# Mutating a minibinder against an archaeal nuclease

A binder at this site must cover greasy side chains without stranding the polar groups between them. The target, a nuclease from a Candidatus Woesearchaeota archaeon, presents leucines, isoleucine and phenylalanine beside amides and charged residues, which pay a price when buried without partners. All structures and outcomes here were computed, not measured in an assay.

Target sequence: MKIYLLLLLVLTSCTPSSELDGPFLVIDVIDGDTLKIDSLEKIRLSGINTPEKKECHYQESKEKLNELVSNKSIYLEKDYTNKGRYGRLLRYVHTKDQDINKFLVLNGYAKVYDKYAYDTKKYKELKELEHIARLQKLGVWTCKETIIN

Starting binder, a helical protein of 92 residues: MREEIKEFFKSNDSSIASKALKRLKKYFKDDPEDEKEALKLIHKILNMYINGKDYGEIKATLSQFKNPELKKLLKKFVKFLSRRRRRRRRRR

In the starting model, binder helices 1, 2 and 5 gathered around the target's hydrophobic N-terminal segment. Helix 3 lay across target F103, L106, I132 and L135 and hydrogen-bonded to Q98 and N107. Mutations always refer to the binder, and each variant was made from, and compared with, the best design so far.

## F9L, L24I and K36E

Binder F9 in helix 1 rested on target L8, and L24 in helix 2 on Y4 and L7. K36 in helix 3 had no lasting contact. Predicted binding was essentially unchanged, so the starting design stayed.

The binder shifted, and none of the new side chains held on to the target. That these N-terminal contacts could go at no net cost suggests they contributed little.

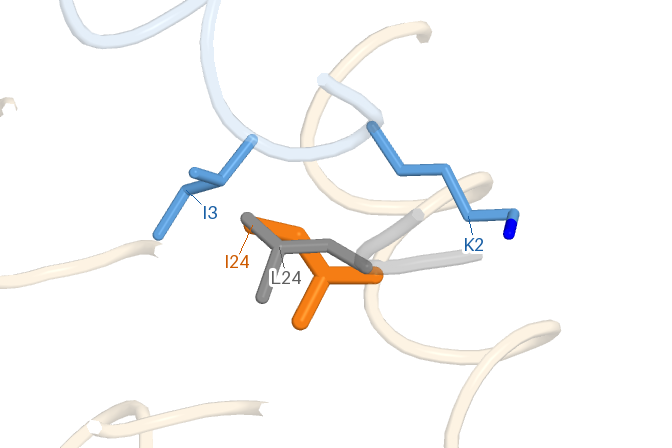
L24I near target K2 and I3, with the old binder laid onto the new pose; in close-ups the old side chain is gray, the new one orange and target residues blue. Throughout, dashed lines are the polar contacts of just the one model drawn; the text goes by what most predictions agree on, which may be fewer bonds.

## K25S, L46M and F77Y

Binder K25 in helix 2 touched target Y4, L46 in helix 3 touched L106, and F77 in helix 5 covered L7, V10 and L11. This was neither a better nor a poorer predicted binder, and it was not kept.

In a shifted pose, S25 and Y77 left the N-terminal segment, while the flexible M46 reached target L129 and I132 as well as L106. Gains and losses may have cancelled.

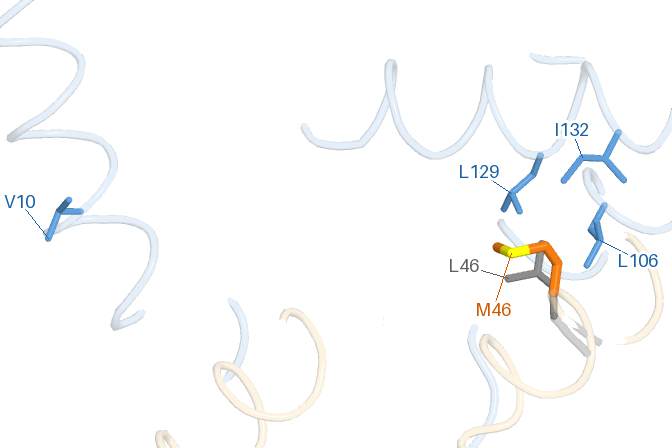
L46M with target V10, L106, L129 and I132.

## F8W and N47M

Binder F8 in helix 1 lay against target L8 and T12. N47 in helix 3 touched L106 and hydrogen-bonded to N107. The pair gave a better predicted binder, which became the best design so far.

The pose shifted, taking W8 to target Y123 and K124. M47 traded the hydrogen bond for packing on F103 and L106, a surface well suited to a nonpolar chain. Binder I42 and L46 gained target I132, and R84 formed a salt bridge with E128, although H43 and N51 lost some contacts. Fuller coverage of the target's helices plausibly helped, but neither mutation can be credited alone.

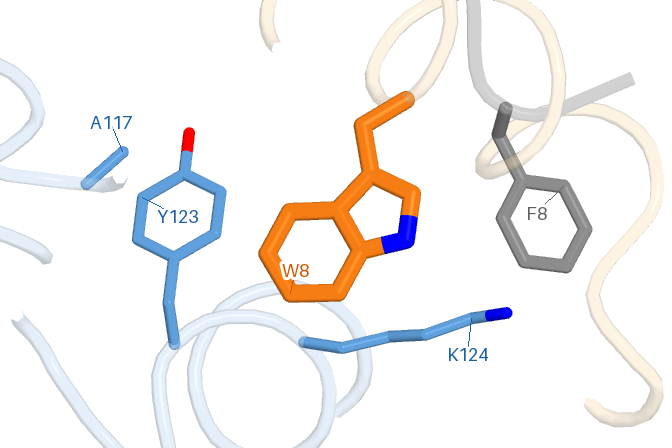
F8W with target A117, Y123 and K124, the old binder laid onto the new pose.

## K40Y and N51M

In binder helix 3, K40 grazed target Q136 and N51 hydrogen-bonded to Q98. The variant was a far poorer predicted binder and was dropped.

No reliable pose emerged. Methionine cannot replace an amide's hydrogen bond, and tyrosine might crowd the interface edge, but both explanations are conjecture.

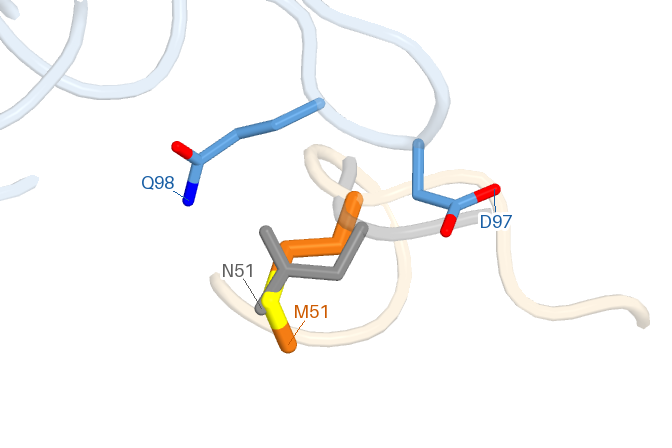
N51M near target D97 and Q98, with the variant laid onto the earlier design's pose.

## L46A, G52L and R89K

Binder L46 now sat among target L106, L129 and I132. G52, in the loop after helix 3, brushed D97, and R89 in helix 5 had no stable partner. A poorer predicted binder resulted, and the mutations were discarded.

A46 reached only L106, while the other two positions gained nothing. As the binder moved, its I50 exchanged target F103 for L129, and the R84 salt bridge to E128 broke. Alanine probably underfilled a space that leucine or methionine could occupy.

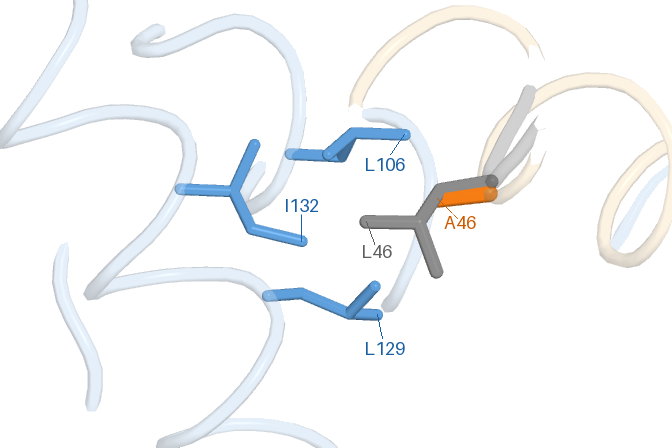
L46A with target L106, L129 and I132.

## I16P, P68E and R88Q

Binder I16 in helix 2 and P68 and R88 in helix 5 all lacked persistent contacts in the best design so far. Changing them produced a better predicted binder, and all three mutations were carried forward.

Q88 hydrogen-bonded to target E125. P16 only skimmed E128, but the backbone of neighboring A17 now hydrogen-bonded to that glutamate. Proline often suits a helix's first turn, where free backbone NH groups can bind a carboxylate, so it may have organized this contact. E68 stayed clear of the target.

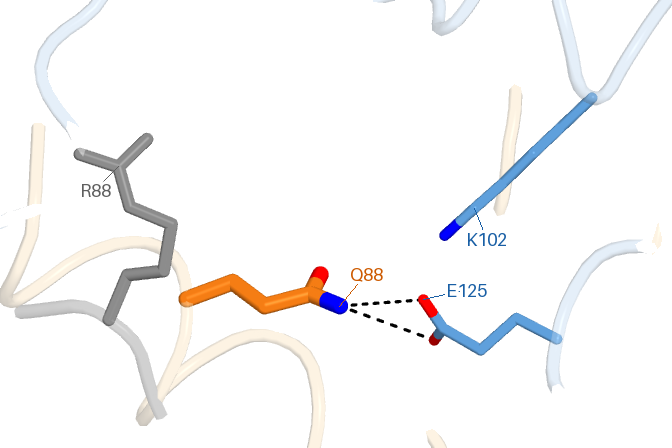
R88Q with target K102 and E125, the old binder laid onto the new pose.

## L21Q and I50V

Binder L21 in helix 2 lightly touched target L135, and I50 in helix 3 packed against K102 and F103. This combination was a much poorer predicted binder and was set aside.

Locally it looked attractive: Q21 hydrogen-bonded to target H131 and packed on L135, while V50 kept its packing and added a backbone hydrogen bond with D99. However, the pose shifted, binder S15 left E128, and R84 lost its salt bridges to E125 and E128. The new hydrogen bonds apparently could not offset the disturbance.

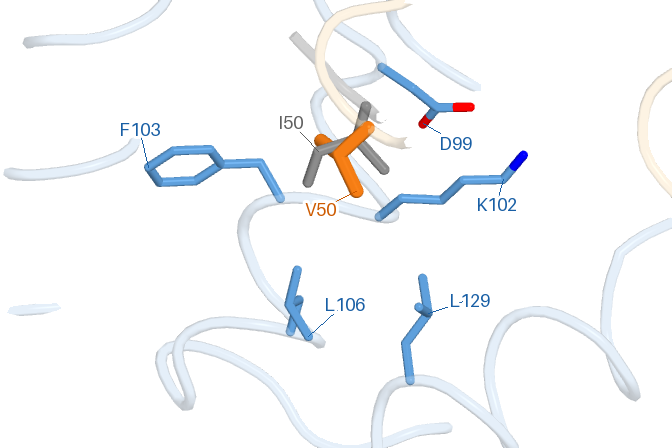
I50V with target D99, K102, F103, L106 and L129.

## K36E and F80R

Neither binder K36 in helix 3 nor F80 in helix 5 was in steady contact with the target. The variant proved a better predicted binder and took over as the best design so far.

The new residues made no lasting contacts either, and binder H43 lost its packing on target I132, so contacts do not explain the gain. K36E had earlier been part of a neutral variant, which hints at F80R without isolating it.

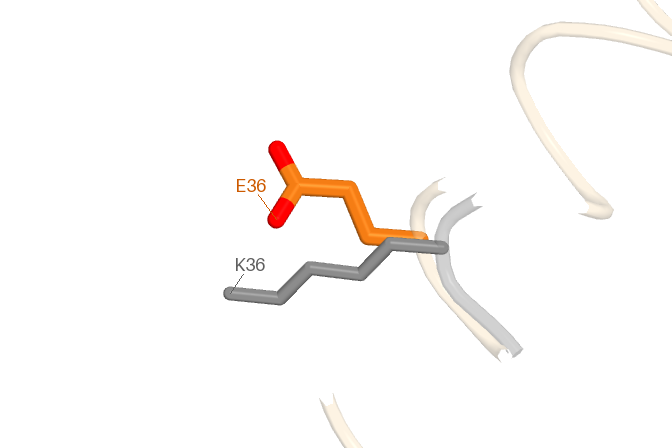
K36E, with no target residue near enough to be drawn.

## R2T and Y49F

Binder R2, in the N-terminal loop, had no regular partner, and Y49 in helix 3 just reached target E125. These mutations made a far poorer predicted binder and were not retained.

The binder adopted a different pose in which neither new residue engaged the target. Phenylalanine lacks the hydroxyl that tyrosine can offer a glutamate, which may have mattered, though R2T could also be responsible.

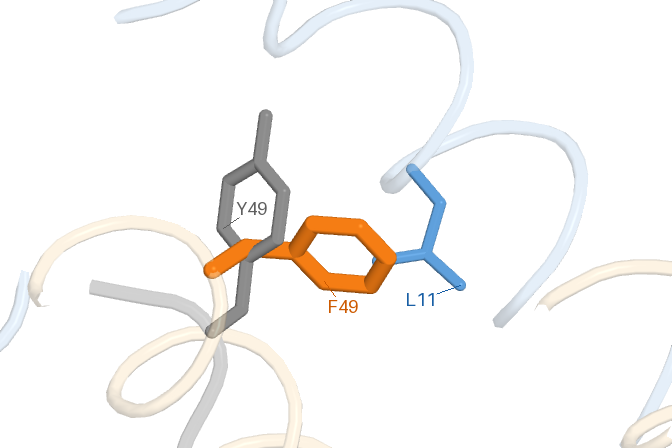
Y49F near target L11, with the old binder laid onto the new pose.

## I5V and A17G

Binder I5 in helix 1 grazed target D114. A17 in helix 2 packed on E128 and I132 and hydrogen-bonded to E128 through its backbone. Predicted binding fell sharply, leaving the best design so far in place.

V5 met target Y118 in a shifted pose, but G17 lost all of alanine's contacts, and binder S15 came away from E128. Glycine removes the packing methyl group and loosens helices, so it may have undone this anchor.

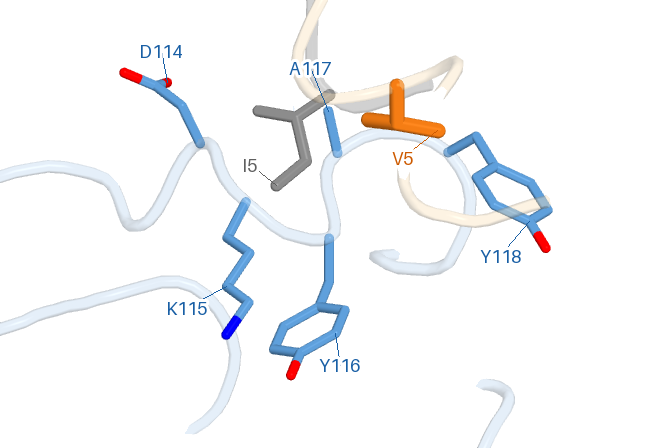
I5V with target D114, K115, Y116, A117 and Y118, the old binder laid onto the new pose.

## A17G and L21F

Both positions lie in binder helix 2, where A17 held target E128 and I132 and L21 brushed L135. The result, a far poorer predicted binder, was rejected.

Neither G17 nor F21 kept hold of the target, although binder H43 regained I132. A second large loss with A17G strengthens the case against glycine, but the bulkier F21 may have contributed.

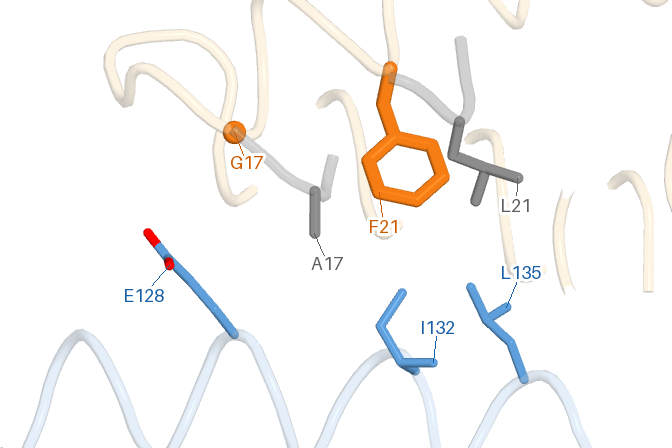
A17G and L21F with target E128, I132 and L135.

## L21K and L39R

Binder L21 in helix 2 sat at the fringe of target L135, while L39 in helix 3 packed on L135 and Q136. This variant was a much poorer predicted binder and went no further.

Its position on the target could not be modelled with confidence. Placing positive charges beside a leucine likely carries a desolvation cost, and it may also disrupt packing between the binder's own helices.

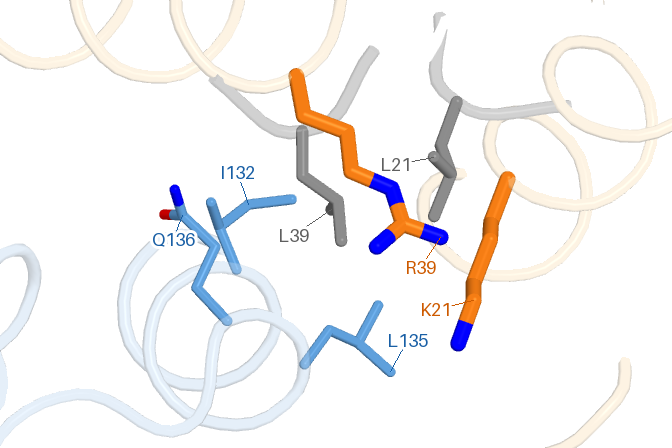
L39R and L21K near target I132, L135 and Q136, with the variant laid onto the earlier design's pose.

## F9S and N12F

Binder F9 in helix 1 lay on target K127, and the loop residue N12 skimmed K124, K127 and H131. The swap yielded a poorer predicted binder and was not adopted.

S9 lost contact while F12 took over the packing on K127. A ring can cover a lysine's aliphatic stem from either position, so the cost may lie in the binder's own helix and loop.

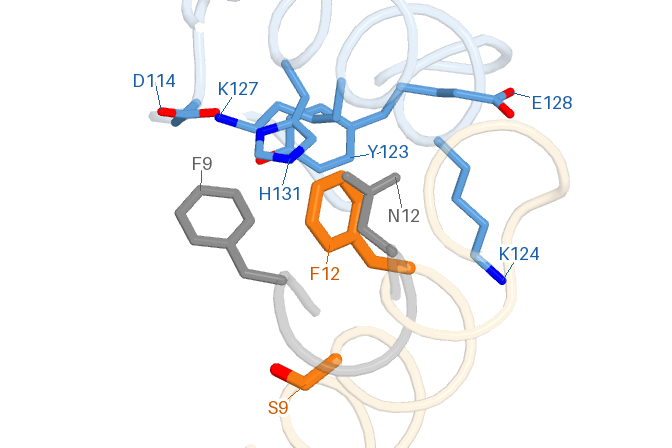
N12F and F9S with target D114, Y123, K124, K127, E128 and H131.

## H43Y and L46W

In binder helix 3, H43 packed on target L106 and Q136 and hydrogen-bonded to N107, while L46 nestled among L106, L129 and I132. The variant came out a far poorer predicted binder and was abandoned.

No trustworthy pose was found. Enlarging two central side chains probably overfilled the interface, and tyrosine could hardly reproduce histidine's hydrogen-bond geometry.

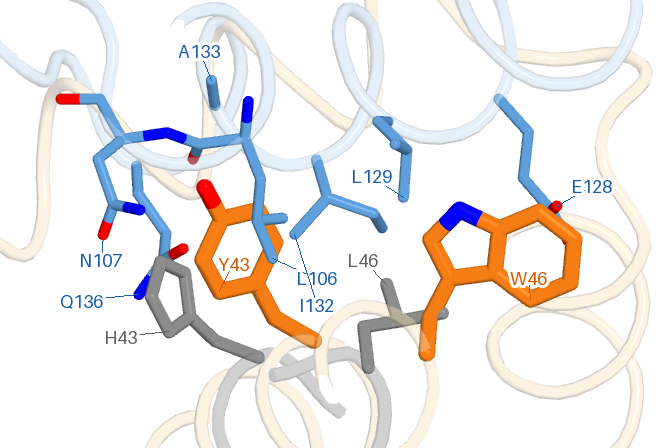
H43Y and L46W among target L106, N107, E128, L129, I132 and Q136, with the variant laid onto the earlier design's pose.

## A17L and N51S

Binder A17 in helix 2 engaged target E128 and I132, and N51 in helix 3 now only brushed D97 and Q98. An equally good predicted binder emerged, so the best design so far stood.

L17 kept the packing without the backbone hydrogen bond, while binder S15 hydrogen-bonded to target E128 and S51 to Q98. Binder D13, however, came close to the like-charged E128. Position 17 seems to accept a larger side chain, and position 51 a smaller polar one.

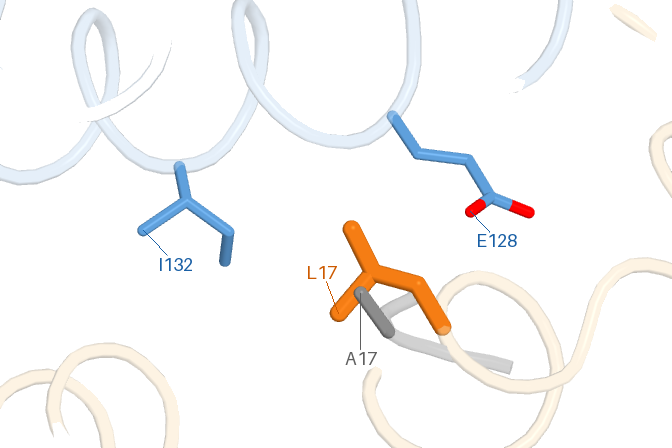
A17L with target E128 and I132.

## L39I, I50V, I58M and R91S

In binder helix 3, L39 rested on target L135 and Q136, and I50 on K102, F103 and L129. I58 in helix 4 and R91 in helix 5 had no enduring contacts. Together the mutations gave a better predicted binder, and all were kept.

I39 preserved leucine's contacts. V50 gave up L129 but again formed a backbone hydrogen bond with D99, while M58 and S91 remained unengaged. Helix 1 also settled differently: binder I5 reached target L135, and W8 moved from K124 to H131 and I132. This added hydrophobic cover may explain the gain. Since I50V appeared here too, L21Q is the likelier cause of the earlier loss with that pair.

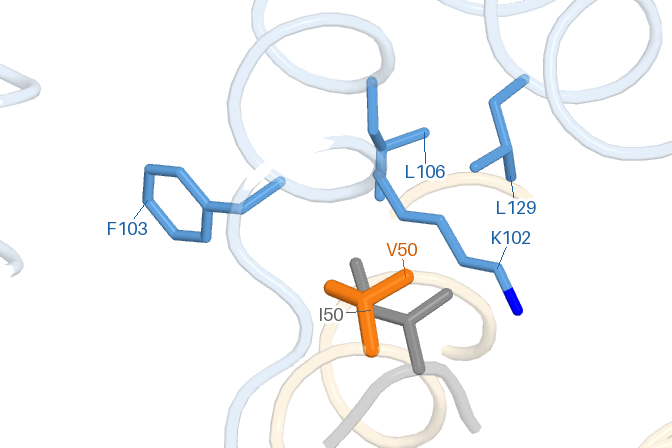
I50V with target K102, F103, L106 and L129.

## The resulting design

That last variant was the best overall, a far better predicted binder than the start, with a confidently modelled interface. It carried F8W, I16P, K36E, L39I, N47M, I50V, I58M, P68E, F80R, R88Q and R91S.

Final sequence: MREEIKEWFKSNDSSPASKALKRLKKYFKDDPEDEEEAIKLIHKILMMYVNGKDYGEMKATLSQFKNEELKKLLKKFVKRLSRRRRRQRRSR

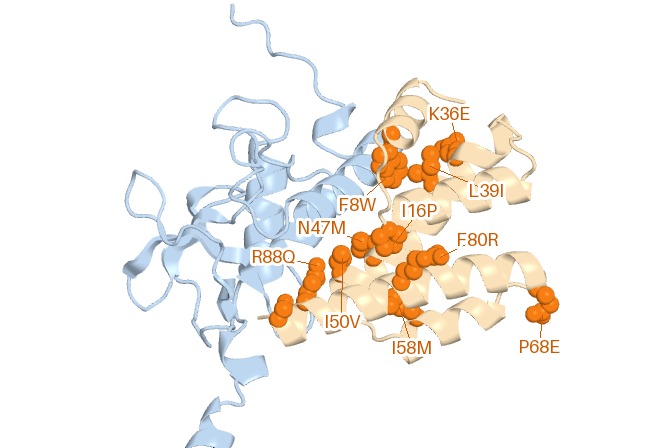
The whole final complex, with the target pale blue, the binder pale orange and side chains that differ from the start as orange spheres.

## What this target wants

The predictions favored covering the target's helical patch of F103, L106, L129, I132 and L135 over holding its N-terminal segment. Binder helix 3 carried the interface, with medium-sized nonpolar side chains at 39, 42, 46, 47 and 50 and histidine at 43 bonding to target N107 and the L106 backbone. Binder I5 and W8 extended the cover over target H131, I132 and L135.

At the rim, the models favored hydrogen-bond donors and positive charge facing the glutamates: binder Y49, R84 and Q88 for target E125, and R84 and the A17 backbone for E128. A small polar residue at binder position 51 suited target Q98.

The predictions argued against glycine at binder position 17, replacing L21, charge at 39, bulkier rings at 43 and 46, alanine at 46 and removing the Y49 hydroxyl. Every variant combined mutations, so each of these preferences remains an inference.